The starting design is a 124-residue nanobody that sits with all three of its binding loops (CDRs) against an Immunity protein 35 domain-containing protein from Bifidobacterium. All structures and binding outcomes described here are computed, not measured.

Target sequence: MDIHEAIKLAEQVYPNMGVFGAAQNDVAWIFGLDFKTAENHPSEVGLPQIAVDKQDGSIHQLTPGTDAFWHYMTPDTEEVPLSSL

Starting design: QVQLVESGGGLVQAGGSLRLSCAASRRSHRPFTMAWFRQAPGKEREFVAKIRWSSGSTTYGDSVKGRFTISRDNAEYLVYLQMDSLKPEDTAVYYCAAGFNLNARTSPEDYDYWGQGTQVTVSS

Numbering runs sequentially along each chain, without an antibody scheme. In CDR1, His29 rests on the target's Trp70, Met73 and Thr74, and Phe32 on its Ala23, Met73, Thr77 and Glu79. In CDR2, Arg52 and Ser54 both engage target Glu79. In CDR3, Phe100 lies against target Phe69 and Met73, while Leu102 covers the target strands at Gly21, Ala22 and Ile30 to Gly32. Both CDR3 residues hydrogen-bond through their backbones to target Gln49.

Each candidate is made from the working design, the best so far, and compared with it. Mutations always refer to the binder.

## Candidate 1: positions 54 and 113

The mutations are Ser54 to Lys and Tyr113 to Val. Ser54 hydrogen-bonds to target Glu79, while Tyr113, in CDR3, grazes target Gly65, Phe69 and Trp70. With both installed, the nanobody is predicted to be an inferior binder, and they are dropped. It cannot be placed reliably on the target, so no contacts explain the loss.

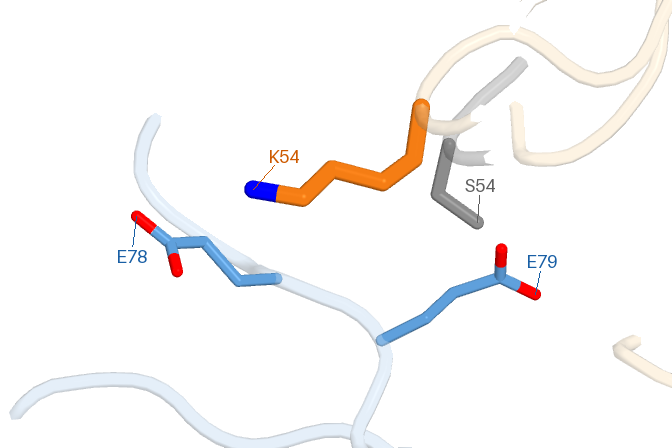
Ser54 to Lys near target Glu78 and Glu79, with the old side chain gray, the new one orange and target residues blue. Each close-up shows one of several predicted models, with close polar atoms joined by dashes; the description keeps to bonds found in a majority of the models.

## Candidate 2: positions 29 and 53

His29 to Pro replaces a residue that hydrogen-bonds to the backbone of target Met73, and Trp53 to Arg replaces a CDR2 residue with no lasting contact. Under these mutations the modelled interface becomes stronger, and both enter the working design.

Pro29 loses the hydrogen bond and target Thr74 but stays against Trp70 and Met73. Arg53 forms a salt bridge with target Glu78 and a hydrogen bond to the Thr77 backbone. Elsewhere, Tyr113 bonds to the backbone of target Gly65, and Leu102 loses target Gly32. A positive charge plausibly suits this acidic stretch, though neither mutation can be credited alone.

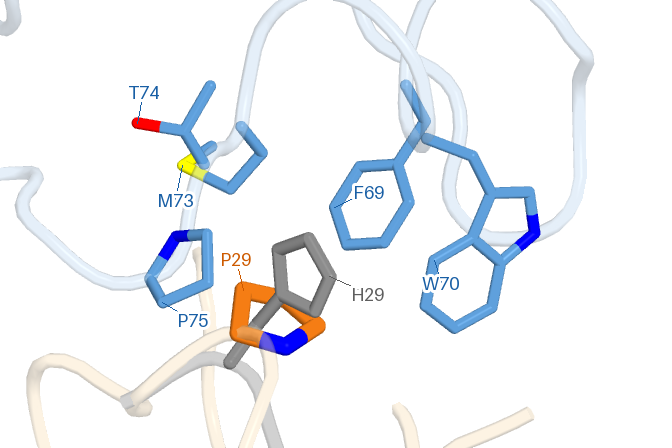
His29 to Pro beside target Trp70, Met73 and Thr74.

## Candidate 3: position 30

Arg30 to Lys alters a CDR1 residue that forms a salt bridge with target Glu78. It yields a binder predicted to grip the target about as firmly, so the working design stands. Lys30 only brushes target Pro75, and Arg53 loses its bond to target Thr77. The salt bridge seems dispensable, as is common where water competes for the charges.

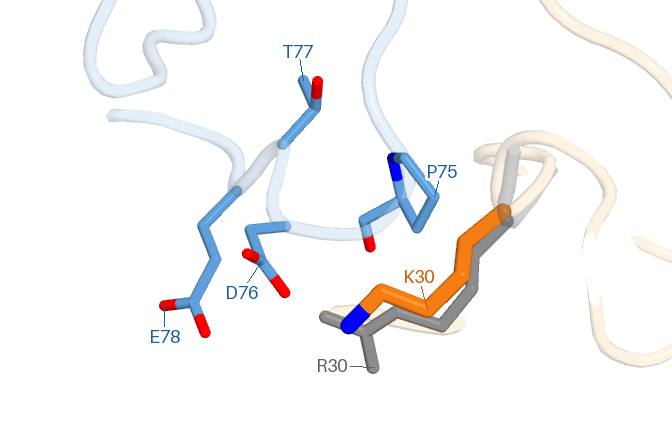
Arg30 to Lys beside target Pro75 to Glu78.

## Candidate 4: positions 29 and 113

Pro29 to Asp accompanies Tyr113 to Phe. The proline touches target Trp70 and Met73, and the tyrosine rests on target Pro64 while bonding to the Gly65 backbone. The pair is expected to weaken the complex and is set aside.

Asp29 retains only target Trp70. Phe113 meets target Pro64 and Trp70 without the hydrogen bond, and Leu102 loses its packing against target Gln49. Either a charge on a nonpolar patch or the missing hydroxyl could be responsible.

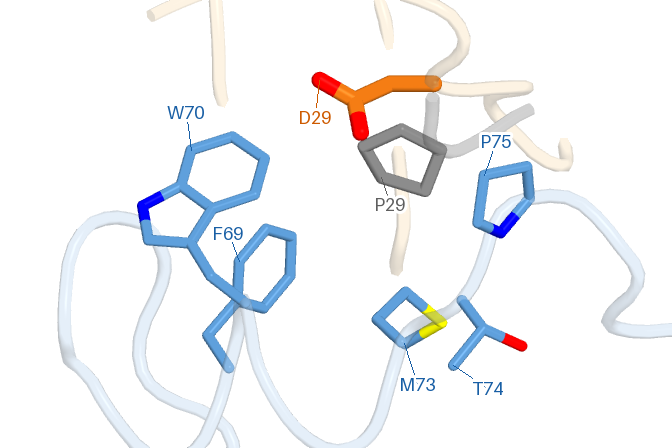
Pro29 to Asp beside target Phe69, Trp70 and Met73.

## Candidate 5: positions 54 and 100

Ser54 to Arg changes a partner of target Glu79, and Phe100 to Leu removes the ring lying on target Phe69 and Met73. Relative to the working design, predicted binding deteriorates sharply, and neither is kept.

Leu100 retains target Phe69 and the backbone bond to Gln49 but loses Met73. Arg54 bonds to the backbone of target Glu79 and reaches Pro81. Other CDR3 contacts rearrange, and Tyr113 loses its bond to target Gly65. Leucine may underfill the ring's space, although the arginine may share the cost.

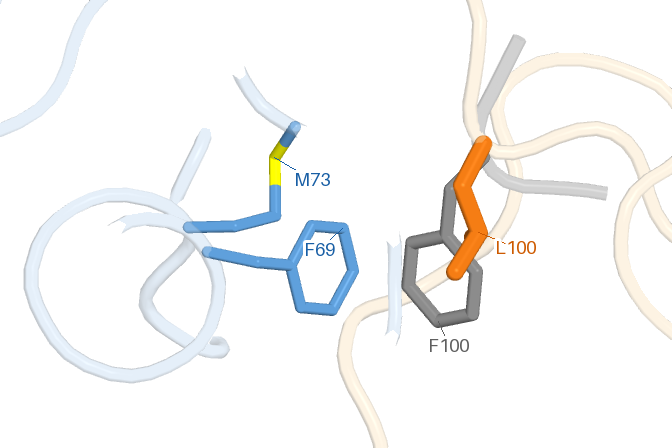
Phe100 to Leu against target Phe69 and Met73.

## Candidate 6: positions 28 and 30

Ser28 to Gly is combined with Arg30 to Lys in CDR1. The serine grazes target Pro75, and the arginine pairs with target Glu78. With these installed, the nanobody is predicted to be a superior binder, and both are carried forward.

Each new residue merely brushes target Pro75. Since Lys30 alone makes no clear difference, the gain points to Gly28. Contacts do not explain it, but glycine may allow a more comfortable backbone conformation before Pro29.

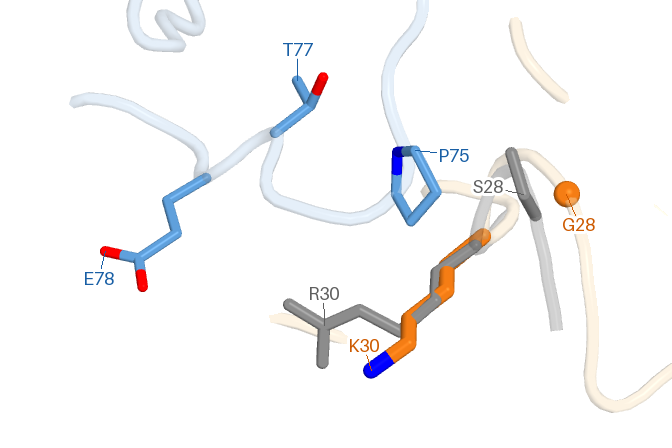
Arg30 to Lys and Ser28 to Gly near target Pro75, Thr77 and Glu78.

## Candidate 7: positions 52 and 54

Arg52 to His and Ser54 to Arg replace the residues that hold target Glu79 by a salt bridge and a hydrogen bond, respectively. Under them the computed interface becomes weaker, and the working design is retained.

His52 hydrogen-bonds to target Glu79, while Arg54 lies against that residue and Pro81 without a salt bridge. Moving the positive charge along the loop apparently fails to reproduce the original pairing.

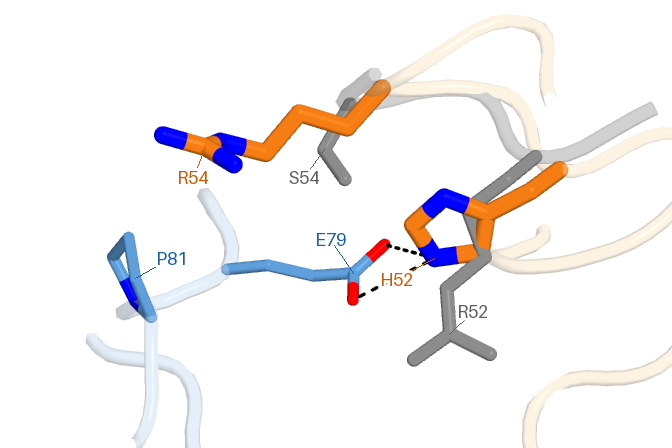
Ser54 to Arg and Arg52 to His beside target Glu79 and Pro81.

## Candidate 8: position 113

Tyr113 to Leu removes a ring resting on target Pro64. The resulting binder is predicted to grip less firmly, so tyrosine stays. Leu113 finds no stable partner, Arg53 loses its bond to target Thr77, and Leu102 no longer packs against target Gln49. Leucine probably lacks the reach and flat face that suit this target loop.

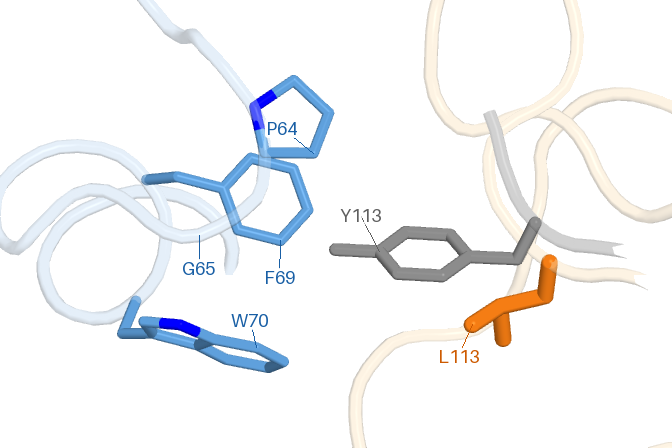
Tyr113 to Leu near target Pro64, Gly65, Phe69 and Trp70.

## Candidate 9: position 103

Asn103 to Leu changes a CDR3 residue that initially bonds to the backbone of target Leu33 but now only skims Phe20, Gly32, Leu33 and Leu47. The mutation is expected to strengthen the complex and is adopted.

Leu103 settles on target Phe20 and Gly32. This largely nonpolar strand surface likely suits a hydrocarbon side chain better than an amide, extending the patch covered by the binder's Leu102.

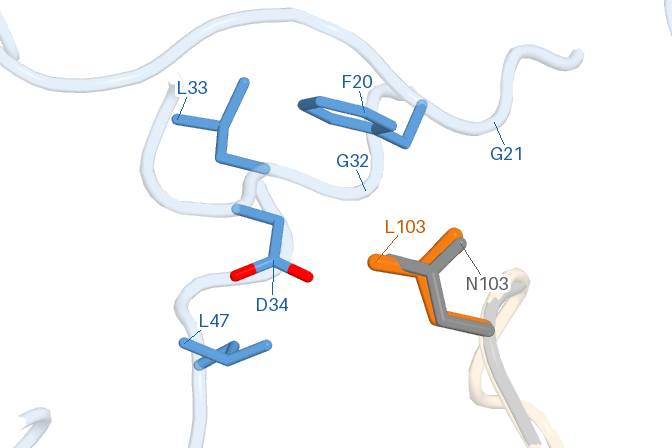
Asn103 to Leu among target Phe20, Gly32, Leu33 and Leu47.

## Candidate 10: positions 34 and 110

Met34 to Ile in CDR1 and Asp110 to Gly in CDR3 alter residues with no persistent target contact. Predicted binding improves, and both join the working design.

Neither new residue engages the target, and Leu102 loses packing against target Gln49, so the contacts leave the gain unexplained. An indirect effect on loop shape is possible.

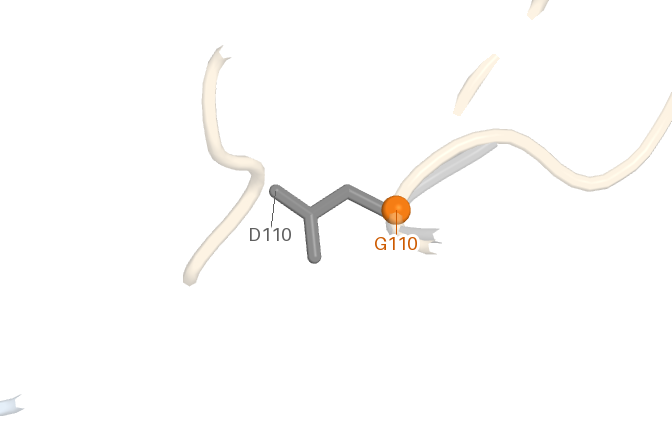
Asp110 to Gly, with no target residue close enough to be drawn.

## Candidate 11: positions 29 and 101

Pro29 to Trp comes with Asn101 to Leu. Pro29 now touches target Phe69, Trp70 and Met73, while Asn101, in CDR3, grazes target Gln49. With both installed, the nanobody is predicted to be a far inferior binder, and they are discarded.

Trp29 keeps only target Trp70, Leu101 still grazes target Gln49, and Lys30 gains a salt bridge to target Glu78. Tryptophan may be too bulky for the proline's seat, or Asn101 may help shape CDR3.

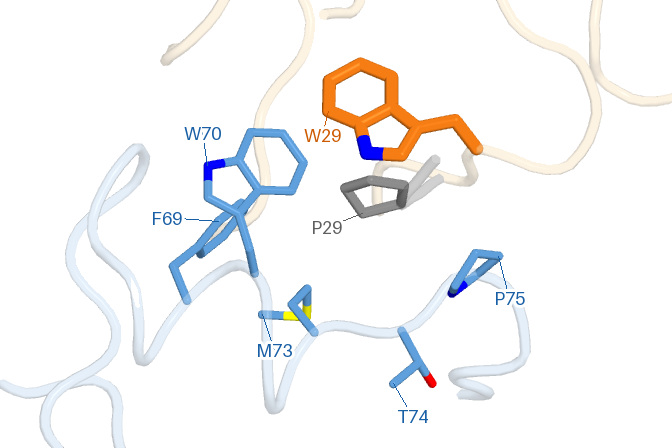
Pro29 to Trp beside target Phe69, Trp70 and Met73.

## Candidate 12: positions 102 and 103

The mutations are Leu102 to Glu and Leu103 to Tyr. Leu102 covers target Gly21 to Ala23, Ile30 to Gly32 and Glu79, and Leu103 covers target Phe20 and Gly32. The modelled interface becomes much weaker, so both leucines remain.

No dependable arrangement of the complex emerges. Burying a carboxylate on nonpolar strands near target Glu79 is a likely penalty, but the tyrosine's part is unknown.

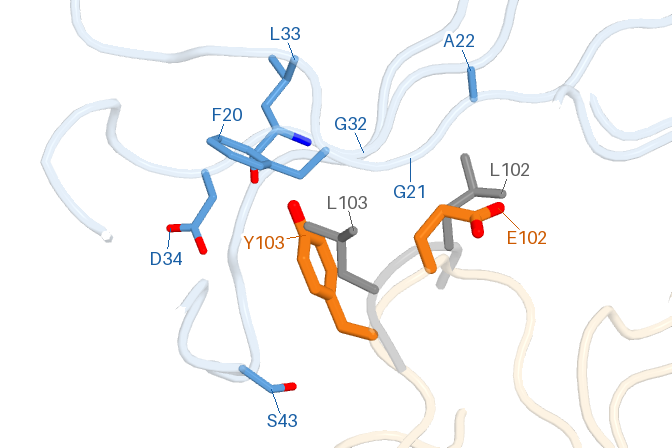
Leu102 to Glu and Leu103 to Tyr near target Phe20, Gly21, Ala22 and Gly32.

## Candidate 13: positions 28 and 102

Gly28 to Asn alters a glancing contact with target Pro75, and Leu102 to His alters the broad contact with the strands. They yield a binder predicted to grip far less firmly and are not retained.

Asn28 brushes target Trp70 and Pro75. His102 keeps only target Gly21, Ala22 and Gly32, also losing the backbone bond to Gln49, while Leu103 trades target Gly32 for Leu47. A polar ring seems a poor fit here, though losing the glycine may contribute.

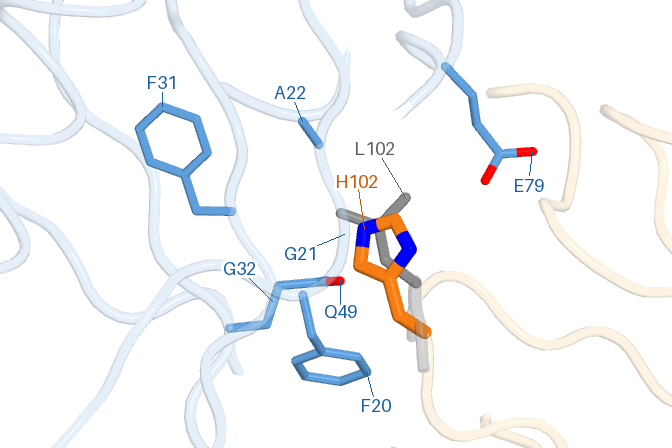
Leu102 to His among target Gly21, Ala22, Gly32 and Gln49.

## Candidate 14: positions 30 and 102

Lys30 to Phe, at a residue grazing target Pro75, is paired with Leu102 to His over the target strands. This is expected to weaken the complex greatly, and the working design stands. The binder's placement is too uncertain for contacts to be read, but two large losses sharing His102 suggest that the leucine matters.

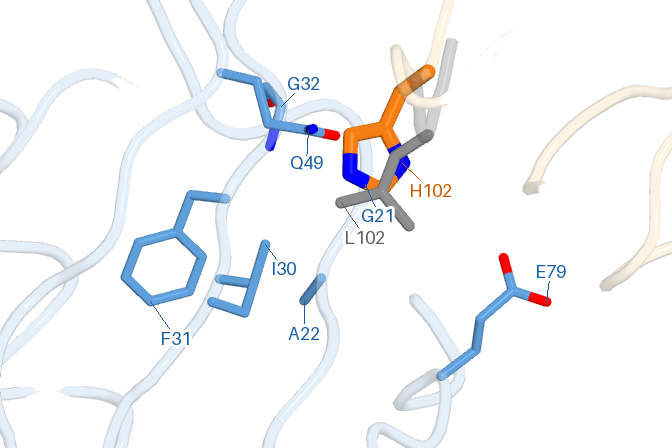
Leu102 to His near target Gly21, Ala22, Ile30 to Gly32 and Gln49.

## Candidate 15: positions 28 and 34

Gly28 to Ser restores the original residue at the light contact with target Pro75, and Ile34 to Val shortens a side chain with no steady target partner. Computed binding deteriorates, and neither is kept.

Contacts at both positions are unchanged, but Pro29 loses target Phe69. This fits a role in positioning CDR1, without showing which mutation is responsible.

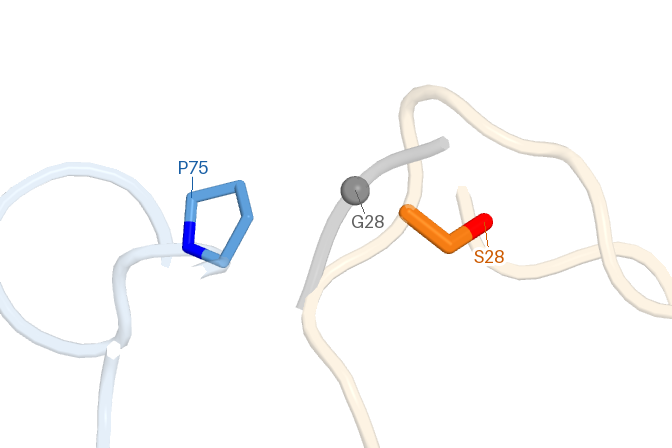
Gly28 to Ser beside target Pro75.

## Candidate 16: positions 52 and 54

Arg52 to Leu and Ser54 to Phe make both polar partners of target Glu79 nonpolar. With these installed, the nanobody is predicted to be an inferior binder, and they are dropped.

Leu52 makes no lasting contact, while Phe54 lies along target Thr77 to Glu79. Phe32 loses target Ala23, and both Phe32 and Leu102 lose target Glu79. Arg105 gains a salt bridge and backbone bond with target Glu44 and touches Val45, apparently too little to offset leaving Glu79 without its polar partners.

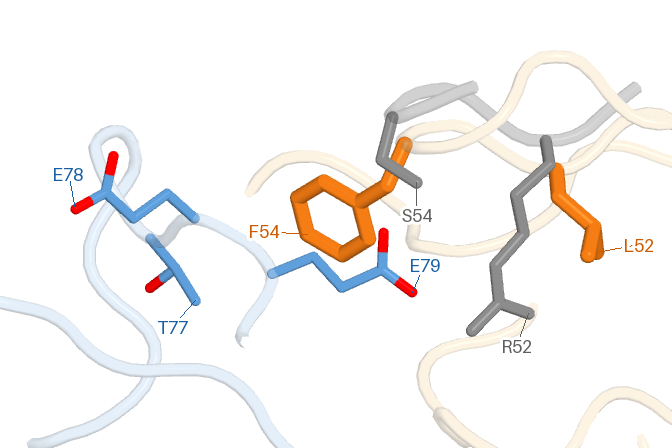
Ser54 to Phe and Arg52 to Leu beside target Thr77, Glu78 and Glu79.

## The resulting design and the target's preferences

The best design is candidate 10, predicted to bind far better than the start, with a confidently modelled interface. It carries Ser28 to Gly, His29 to Pro, Arg30 to Lys, Met34 to Ile, Trp53 to Arg, Asn103 to Leu and Asp110 to Gly.

Final design: QVQLVESGGGLVQAGGSLRLSCAASRRGPKPFTIAWFRQAPGKEREFVAKIRRSSGSTTYGDSVKGRFTISRDNAEYLVYLQMDSLKPEDTAVYYCAAGFNLLARTSPEGYDYWGQGTQVTVSS

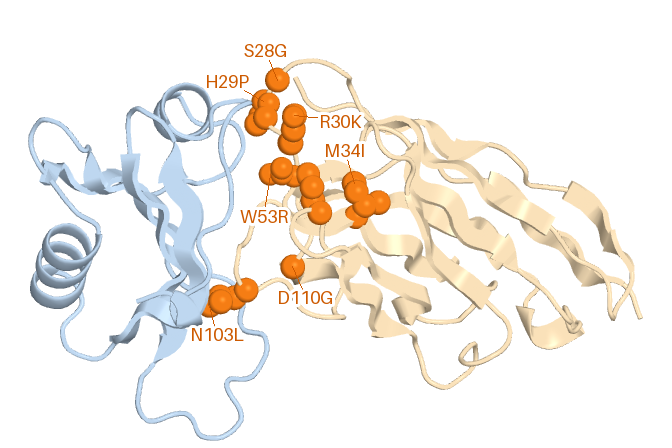
The whole final complex, with the target pale blue, the binder pale orange and side chains that differ from the start as orange spheres.

The predictions favor nonpolar cover for two target surfaces. The strands take the binder's Leu102 and Leu103, and the patch around target Phe69, Trp70 and Met73 takes the aromatic Phe100 and compact Pro29, with Phe32 alongside. The acidic stretch from target Thr77 to Glu79 favors arginines at binder positions 52 and 53 and a small hydrogen-bond donor at 54. Tyr113 suits the target loop at Pro64. Gly28 appears to help indirectly, as does the pair Ile34 and Gly110.

The predictions argue most strongly against charged or polar replacements for Leu102. They also disfavor designs with acidic or bulky residues at 29, a smaller side chain at 100, large residues at 54, or the loss of Arg52 or Tyr113, although most of this evidence comes from paired mutations.